The target is 7,8-dihydroneopterin aldolase from Cyanophyceae: MDILHVKGIRGYGYTGYFDAEQSLGQWFEVDLTFWLDLSVAGKSDDLDDTLDYGQAATITQEIIKTSKFKMVERLADAIATAMLDLDPVDKVKVCLTKCQPPIPEFEGEIQLEIVRSRS

The starting binder is an antibody Fv, made of a VH and a VL chain: VH: EVQLVQSGAEVKKPGASVKVSCKASGYSFKIHQISWVRQAPGQRLEWMGYIIIIINDTKYNEKFTGRVTITRDTSASTAYMELSSLRSEDTAVYYCARYGDTDNPELQFTLAYWGQGTLVTVSS VL: DIQMTQSPSSLSASVGDRVTITCRASQDIYNRLNWYQQKPGKAPKLLLYYASSLQSGVPSRFSGSGSGTDYTLTISSLQPEDFATYFCQQIFGDELTFGGGTKVEIK

Modelled complex:
């Protein structure tokens, strides 16, 4: 299994449990890790034989921007579900970051990492 | 450009069901959401629910939970709304609508594109 | 369940008049409010979003203001094509509720 990373996908979204998150929104950053077979594309030099990682990034951004979930776990799961619908993805890791969570005197990030596979 | 074309008017008896279609064109259907909104004669607009097309996930207005089902067929670029156990107060125009440009955070959940509407009349 | 109360329910006005329509939310909606125009037999048309931002193609005589629970749509100089029903919509809550509408009629 080969690995493809799509890193630094940013979207401004309103997923969150607190009123401030729902009203003001925040930046989310997503890193995707795909497990797939790249050997065919490596031989054919054909775009149809590899993952459309531009589409993967666009879909991820649209889910962040248009979703109104209360839990980041739900947002990450929605992204993973959409990624597994893409050919030729077998398995995906979604690393979702709240870049500036509204926690008093906390200057860190909140990061969730999930792994999903085709069943 | 963006077009949402709905199925034609329907006349139904109380207790029946109705299924309204909304065929989309001019954009990438799979990556956008579709909302359903209705308007009874002389009444306010009522949001019924939406579907996240790519993951086939729905959110419904609790007023309609148990009676409304929103589905889609991605190969036909079509969303559907089915309302069951119809009553006379369900007589309304039913609209599908799509959110506007999501690159602008202020436009989130803002219904910029609308279908032409489908009149559903429920009468004995 | 955020309730939207819109007033007045109807008004009569002449071309050139300044028209003001108000919406009140049952709780703070953080400027998550849209305004729509609807003509008879037609789907609603988006006018304003985020309380005060003008949708592309909408004339500058339309403006929005307000915050918290109280929001206002103003038409600075009413035109013949502005005779319609106007609806507000809040998009902050889980239920995306609309106001009752204000019918603007020719005097």
């Amino acid at each position: 299994m080969d690995i493809l990373h799509v890193k630094g996908i940013r979207g401004y979204g309103y997923t969150g449990y607190f009123d401030a998150e729902q009203s003001l929104g925040q930046w989310f950053e997503v890193d995707l890790t795909f497990w797939l077979d790249l050997s065919v594309a490596g031989k054919s030099d054909d775009l149809d034989d590899t993952l459309d990682y531009g589409q993967a990034a666009t879909i991820t951004q649209e889910i962040i921007k248009t979703s109104k979930f209360k839990m980041v776990e739900r947002l990450a799961d929605a992204i993973a579900t959409a990624m597994l619908d893409l050919d030729p993805v077998d398995k995906v890791k979604v690393c979702l970051t709240k870049c500036q969570p509204p926690i008093p005197e906390f200057e860190g990030e909140i990061q969730l990492e999930i792994v999903r596979s085709r069943s | 450009e963006v077009q949402l074309v709905q199925s034609g008017a329907e006349v139904k008896k109380p207790g029946a069901s109705v299924k309204v279609s909304c065929k989309a064109s001019g954009y990438s259907f799979k990556i956008h959401q579709i909302s359903w909104v209705r308007q009874a004669p002389g009444q306010r607009l009522e949001w019924m629910g939406y579907i996240i097309i790519i993951i086939n996930d729905t959110k419904y207005n609790e007023k309609f939970t148990g009676r409304v089902t929103i589905t889609r067929d991605t190969s036909a670029s079509t969303a559907y709304m089915e309302l069951s156990s119809l009553r006379s107060e369900d007589t309304a125009v039913y609209y599908c609508a799509r959110y506007g440009d999501t690159d602008n955070p202020e436009l989130q959940f803002t219904l910029a594109y609308w279908g032409q509407g489908t009149l559903v009349t429920v009468s004995s | 369940d955020i309730q939207m109360t819109q007033s007045p329910s109807s008004l009569s006005a002449s071309v050139g008049d300044r028209v003001t329509i108000t919406c009140r939310a049952s709780q703070d909606i953080y400027n998550r409010l849209n305004w729509y125009q609807q003509k008879p037999g037609k789907a609603p048309k988006l006018l304003l979003y985020y309380a005060s931002s003008l949708q592309s193609g909408v004339p500058s005589r339309f403006s929005g203001s307000g915050s918290g629970t109280d929001y206002t749509l103003t038409i600075s100089s009413l035109q013949p094509e502005d005779f319609a029903t106007y609806f507000c919509q809040q998009i902050f809550g889980d239920e995306l509720t609309f106001g009752g509408g204000t019918k603007v009629e020719i005097k």

The site takes in a helical surface bearing target Ile59, Glu62, Ile63, Lys65 and Thr66, the loop from Ser67 to Lys70, and the following helix from Arg74 to Ala82. Target Tyr14 and the helical residues Asp19, Gln22 and Ser23 lie alongside. VH mainly covers the helices on either side of the loop, while VL meets the loop itself and the Ser23 region. Numbering is sequential along each chain, not an antibody scheme, and binder residues are marked VH or VL. All structures and binding effects described here are computed, and none has been measured.

Each candidate is built on the template, the best design so far, and compared with it.

The first candidate is VH Asp103Glu + VL Asp94Ser. VH Asp103, in CDR-H3, forms a salt bridge with target Lys65 close to the like-charged Glu62, and VL Asp94, in CDR-L3, pairs with target Lys70. The candidate scores below the template. No reliable pose emerges, so its contacts are unknown. Lengthening one acid and removing the other may disturb both charge pairs.

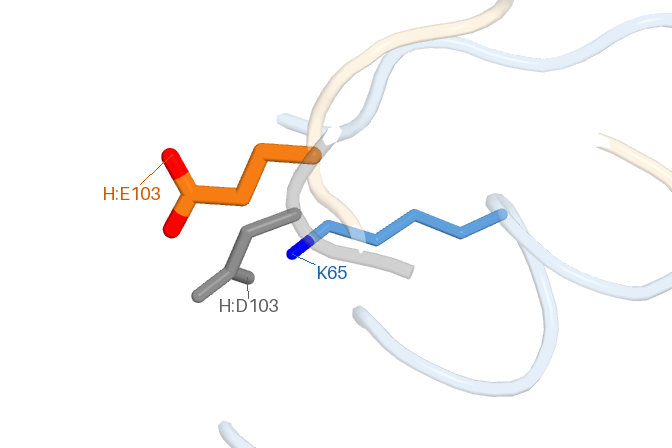
VH Asp103Glu near target Lys65, overlaid on the template's pose, with the old side chain gray, the new one orange and target residues blue. These views use one predicted model apiece and draw its polar contacts as dashes; a bond that most other predictions lack is treated as absent in the text.

Next is VH Gln33Asn + VH Asp103Lys. In CDR-H1, VH Gln33 hydrogen-bonds to the backbone and side chain of target Thr66, while VH Asp103 pairs with target Lys65. This pair scores below the template and cannot be placed with confidence. A lysine facing target Lys65 plausibly turns attraction into repulsion, although the shorter amide may also contribute.

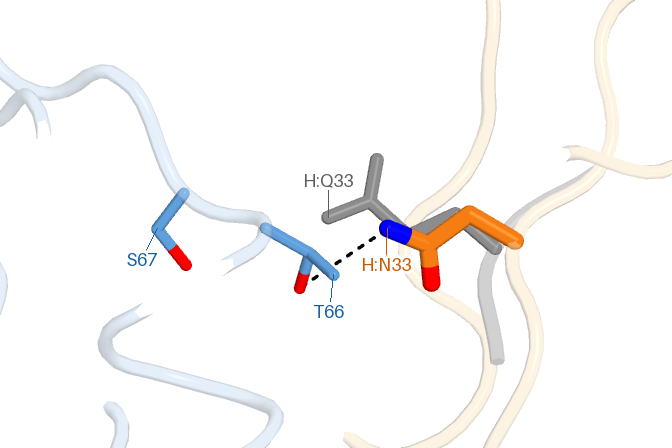
VH Gln33Asn beside target Thr66 and Ser67.

VH Ile31Ala + VL Phe92Arg changes two hydrophobic residues. VH Ile31 rests on target Ile59, and VL Phe92 lies against target Gln22 and Ser23 while its backbone bonds to Lys68. The result scores far below the template, with no dependable pose. Alanine may be too short to reach target Ile59, and arginine would bring positive charge near target Lys68.

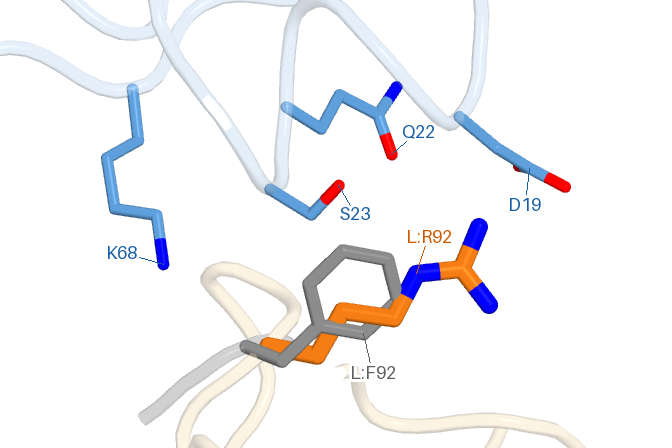
VL Phe92Arg with target Asp19, Gln22, Ser23 and Lys68.

In VH Ile54Met + VH Phe109Leu, the original CDR-H2 isoleucine sits among target Ile59, Ile63 and Ala82, and the CDR-H3 phenylalanine covers target Thr66, Ser67 and Lys68. This candidate scores far below the template, and its placement is uncertain. Both replacements remain hydrophobic, which suggests that shape matters at one or both positions.

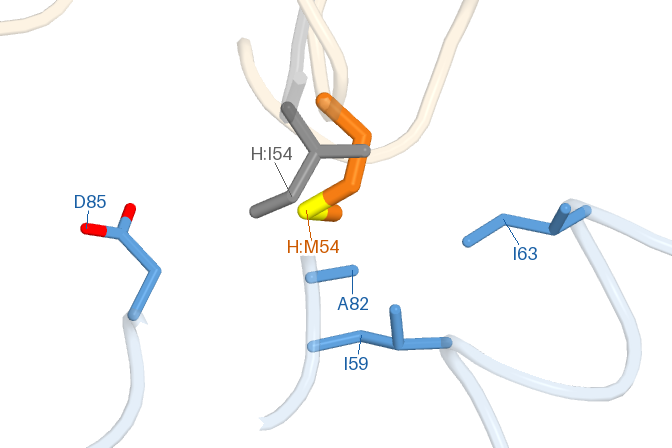
VH Ile54Met with target Ile59, Ile63, Ala82 and Asp85.

VL Arg32Lys + VL Ile91Thr + VL Asp94Phe alters CDR-L1 and CDR-L3. VL Arg32 only grazes target Tyr14, Gln22 and Ser23, the backbone of VL Ile91 bonds to target Lys68, and VL Asp94 pairs with target Lys70. The candidate scores above the template and takes its place.

VL Lys32 now lies against target Ser23 and hydrogen-bonds to its backbone, and VL Thr91 keeps the main-chain bond. VL Phe94 trades the salt bridge for packing against target Gln22, Lys68, Phe69 and Lys70. Elsewhere, VH Phe109 gains target Tyr14, and VH Asp103 is no longer close to target Glu62. Lysines have long hydrocarbon stems, so a ring may suit this charged loop better than an acid does, though the credit cannot be divided among the three replacements.

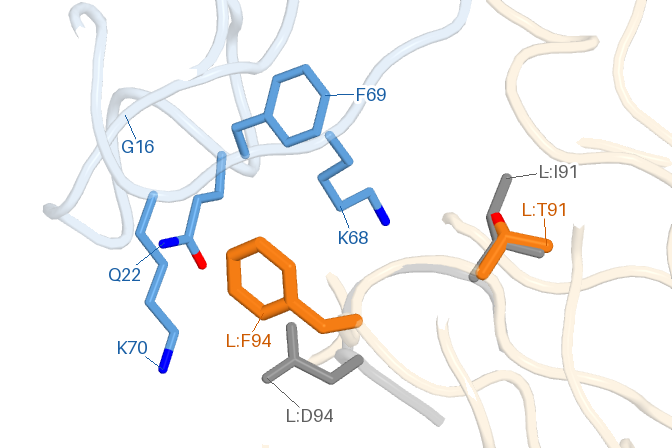
VL Asp94Phe and VL Ile91Thr with target Gly16, Gln22, Lys68, Phe69 and Lys70.

On this template comes VH Gln33Asn + VH Gln108Val. VH Gln33 touches target Thr66 and bonds to its backbone, and VH Gln108 leans on target Tyr14. Scoring above the template, this pair is carried forward. VH Val108 settles against target Thr66, which VH Asn33 now only brushes. Meanwhile VH Ile54 loses target Ala82, and VH Asp103 is again near target Glu62. Valine packing may compensate, but the contacts do not fully explain the gain. Since VH Asn33 is tolerated here, VH Asp103Lys becomes the likelier cause of the earlier drop.

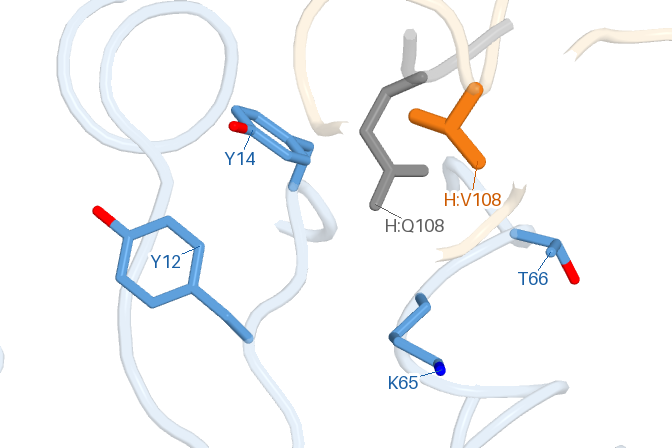
VH Gln108Val with target Tyr12, Tyr14, Lys65 and Thr66.

VH Ile54Gln + VL Lys32Asn introduces two amides. VH Ile54 contacts target Ile59 and Ile63, and VL Lys32 reaches the backbone of target Ser23. The candidate scores far below the template and has no trustworthy pose. Glutamine probably suits the nonpolar isoleucine patch poorly, and asparagine may be too short to keep the lysine's bond.

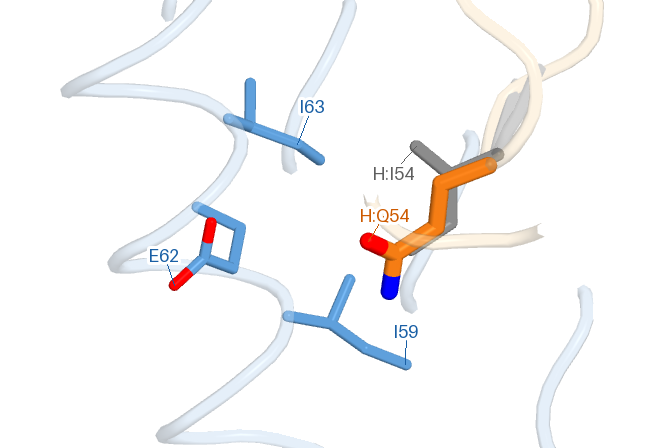
VH Ile54Gln, overlaid on the template's pose, with target Ile59, Glu62 and Ile63.

Another candidate combines VH Asp103Tyr + VH Pro105Leu + VL Thr91Ile. VH Asp103 holds its salt bridge to target Lys65, VH Pro105 skims target Tyr14, and VL Thr91 bonds to target Lys68 through its backbone. Together they score far below the template, leaving the pose unresolved. Isoleucine at VL 91 makes the same backbone bond in the starting design, so suspicion falls more on the lost charge, or on removing a proline that may shape CDR-H3.

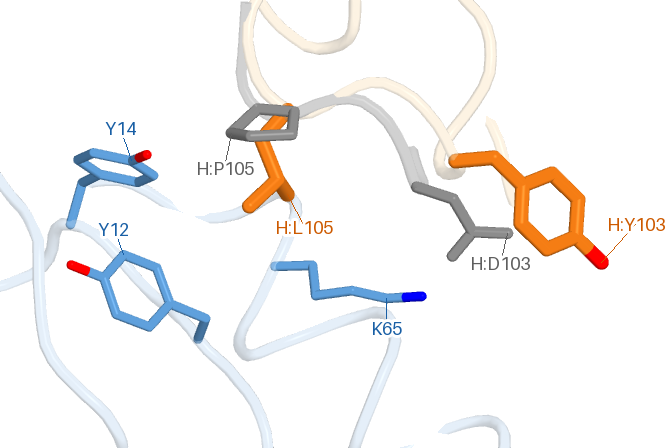
VH Asp103Tyr and VH Pro105Leu, overlaid on the template's pose, with target Tyr12, Tyr14 and Lys65.

Consider VH Asp57Asn + VH Phe109Leu. VH Asp57, in CDR-H2, forms a salt bridge with target Arg74, and VH Phe109 spans target Tyr14, Thr66, Ser67 and Lys68. The candidate scores far below the template. VH Asn57 still hydrogen-bonds to target Arg74, but without the charge pairing. VH Leu109 makes only faint contact with target Tyr14, Thr66 and Lys68, and VL Gly93 loses its backbone bond to target Lys68. Leucine appears unable to cover the surface that the ring does, and the neutralized acid may add to the cost.

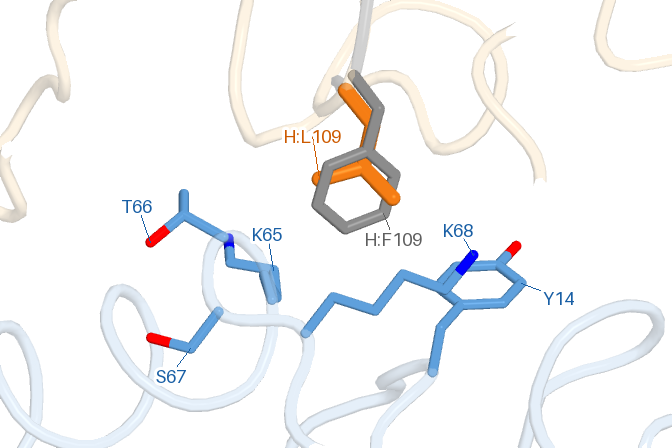
VH Phe109Leu with target Tyr14 and Lys65 through Lys68.

VH Phe109Trp + VL Tyr30Ser + VL Gly93Ser changes the same ring over target Tyr14 and Thr66 to Lys68. VL Tyr30 hydrogen-bonds to target Asp19 and touches Ser23, while the backbone of VL Gly93 bonds to target Lys68. This candidate scores about level with the template, which stays.

VH Trp109 keeps the phenylalanine's partners, but neither serine holds a steady contact. VH Ile52 moves from target Phe69 to Ser67, VH Ile55 exchanges target Ala82 for Ile63 and Phe69, and VH Asp103 draws away from target Glu62. A larger aromatic seems acceptable, though gains and losses may be cancelling.

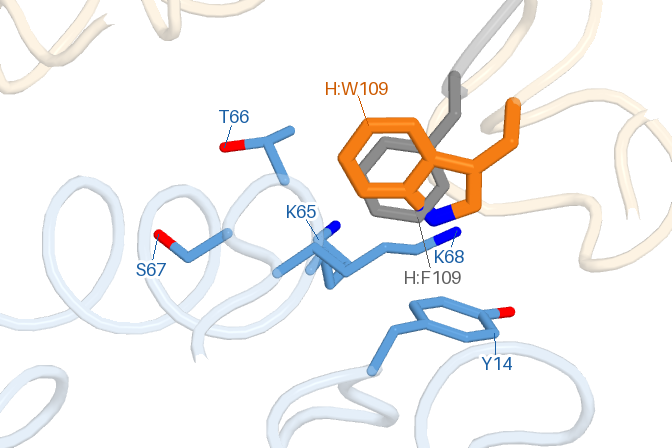
VH Phe109Trp with target Tyr14 and Lys65 through Lys68.

VH Asp57Leu + VL Phe94Leu replaces the acid paired with target Arg74 and the ring lying on target Gln22, Lys68, Phe69 and Lys70. It scores below the template. VH Leu57 rests against target Phe69 and Arg74 with no salt bridge, and VL Leu94 retains only the target lysines. The new nonpolar contact apparently does not repay the lost charge pair and the ring's wider reach.

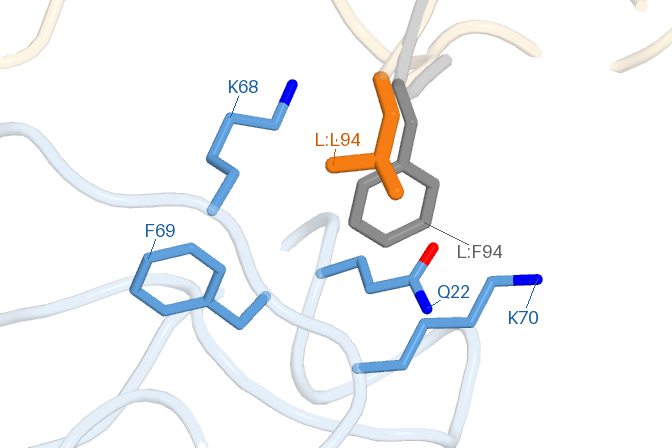
VL Phe94Leu with target Gln22, Lys68, Phe69 and Lys70.

Within CDR-L3, the next candidate is VL Phe92Tyr + VL Phe94Asn. VL Phe92 covers target Asp19, Gln22 and Ser23, and VL Phe94 lies across target Gln22 and Lys68 to Lys70. The pair scores below the template. VL Tyr92 keeps the backbone bond to target Lys68 but packs only against Ser23, and VL Asn94 scarcely reaches the target lysines. VL Tyr30 also loses its bond to target Asp19. Reduced aromatic packing probably outweighs a salt bridge gained between VH Lys30 and target Asp85.

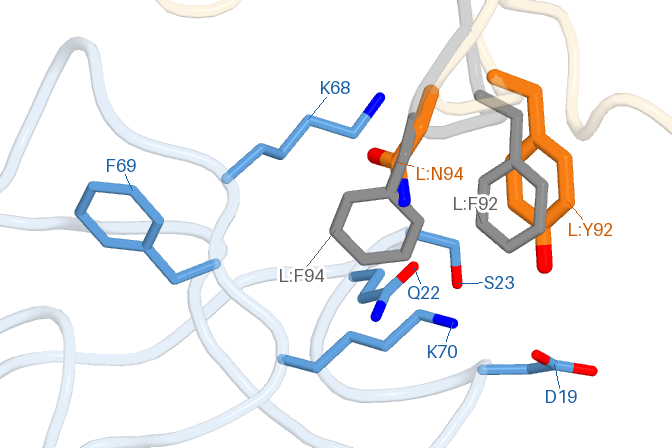
VL Phe92Tyr and VL Phe94Asn with target Asp19, Gln22, Ser23 and Lys68 through Lys70.

VH Ile31Asn + VH Phe109Arg + VL Tyr30Lys involves three loops. VH Ile31 now touches target Glu62, VH Phe109 spans target Tyr14 and Thr66 to Lys68, and VL Tyr30 meets target Asp19 and Ser23. The combination scores far below the template, and no convincing pose is found. Arginine in place of the VH ring is a plausible cause, since it would sit near target Lys65 and Lys68, but its effect is not isolated.

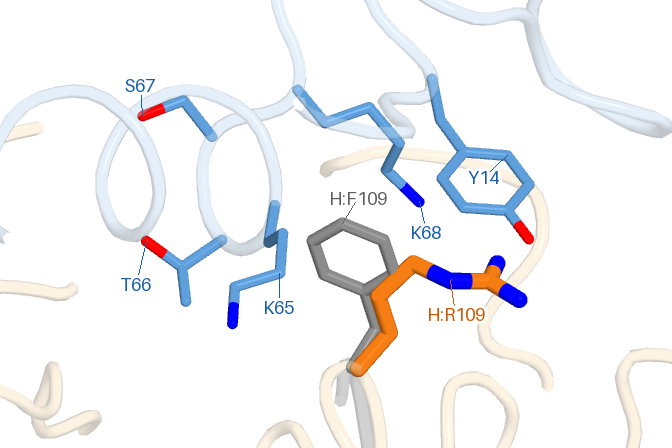
VH Phe109Arg, overlaid on the template's pose, with target Tyr14 and Lys65 through Lys68.

VH Ile31Phe + VL Thr91Tyr places rings where isoleucine touches target Glu62 and threonine makes a backbone bond to target Lys68. This candidate scores above the template and becomes the new one. VH Phe31 reaches target Ile59 as well as Glu62, VL Tyr91 preserves the backbone bond, and VH Pro105 now packs against target Tyr14. The phenylalanine may cover the helix more fully, while the tyrosine could help indirectly by positioning neighboring loops.

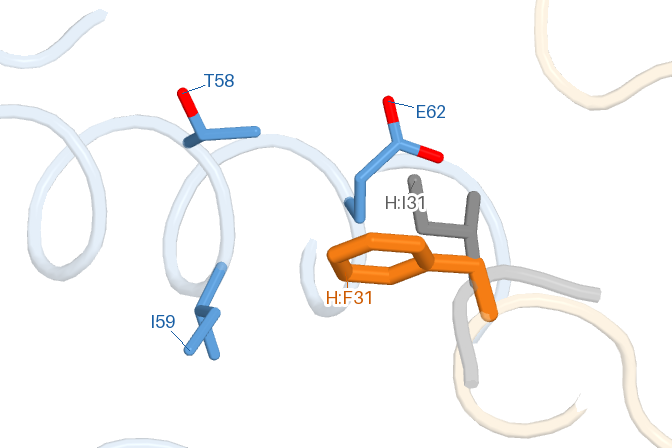
VH Ile31Phe with target Thr58, Ile59 and Glu62.

In VH Ile54Gly + VL Tyr30His, the outgoing isoleucine contacts target Ile59 and Ile63, and the tyrosine lies on target Asp19 and Ser23, hydrogen-bonding to the aspartate. The candidate scores far below the template, without a reliable pose. Glycine removes the hydrophobic side chain and may loosen CDR-H2. It is the likelier cause, because an earlier candidate gives up VL Tyr30 and stays level.

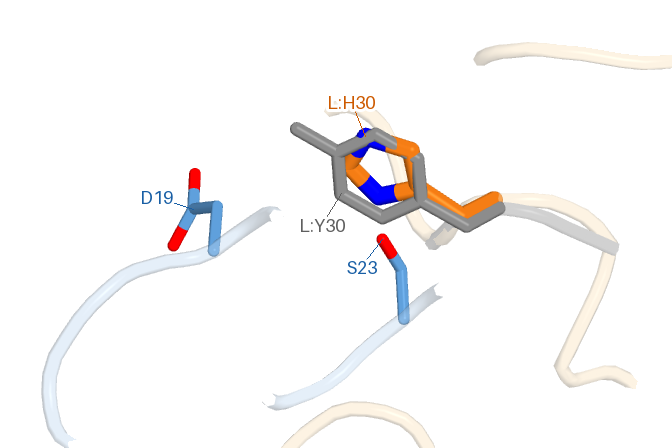
VL Tyr30His, overlaid on the template's pose, with target Asp19 and Ser23.

VH Ile52Thr + VH Phe109Trp changes an isoleucine resting on target Phe69 and the ring touching target Tyr14, Thr66 and Lys68. It scores roughly even with the template and is not kept. The pose shifts, with VH Thr52 meeting target Thr66 and VH Trp109 adding target Ser67. VH Ile55 leaves target Thr81 and Ala82 for Ile63 and Phe69, VH Asp57 also touches target Phe69, and VH Phe31 loses target Ile59. Packing seems to be redistributed with little net effect.

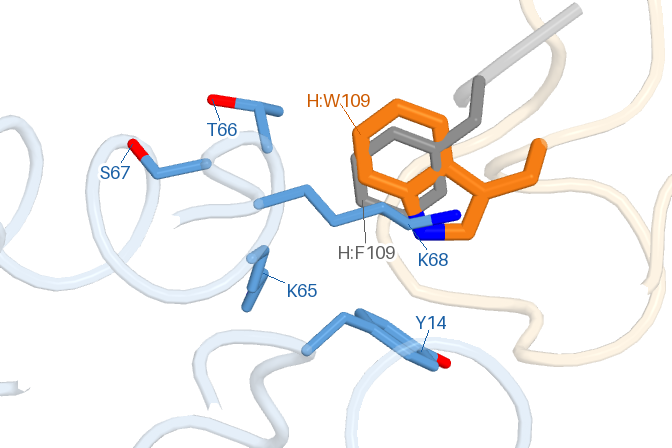
VH Phe109Trp beside target Tyr14, Lys65, Thr66, Ser67 and Lys68.

The best design overall carries VH Ile31Phe + VH Gln33Asn + VH Gln108Val + VL Arg32Lys + VL Ile91Tyr + VL Asp94Phe. It scores far above the starting design, and its interface is predicted with confidence.

Its sequence is: VH: EVQLVQSGAEVKKPGASVKVSCKASGYSFKFHNISWVRQAPGQRLEWMGYIIIIINDTKYNEKFTGRVTITRDTSASTAYMELSSLRSEDTAVYYCARYGDTDNPELVFTLAYWGQGTLVTVSS VL: DIQMTQSPSSLSASVGDRVTITCRASQDIYNKLNWYQQKPGKAPKLLLYYASSLQSGVPSRFSGSGSGTDYTLTISSLQPEDFATYFCQQYFGFELTFGGGTKVEIK

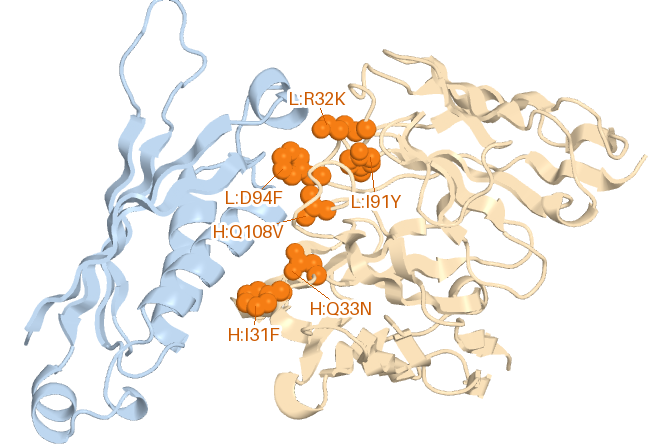
The final complex, with the target pale blue, the binder pale orange and the side chains that differ from the start as orange spheres.

Against this target, the predictions favor broad aromatic and hydrophobic packing supported by selected charge pairs, although replacements always come in groups and each single-position preference is an inference. They favor phenylalanine at VH 109 over target Tyr14, Thr66 and Lys68, with tryptophan tolerated, and isoleucine at VH 54 on target Ile59 and Ile63. Phenylalanine is also favored at VH 31 along that helix, and at VL 92 and VL 94 across the target's Gln22 region and Lys68 loop. VH Val108 on target Thr66 and VH Ile55 on the neighboring helix extend the packing.

The preferred polar contacts are VH Asp57 with target Arg74, VH Asp103 with target Lys65, VL Lys32 with the backbone of target Ser23, and the CDR-L3 backbone with target Lys68. VL 30 and VH 52 appear more forgiving, at least alongside VH Trp109. The predictions argue against leucine or arginine at VH 109, a flexible, polar or absent side chain at VH 54, smaller residues at VH 31 or VL 94, arginine at VL 92, and replacing either of the two salt-bridging VH aspartates.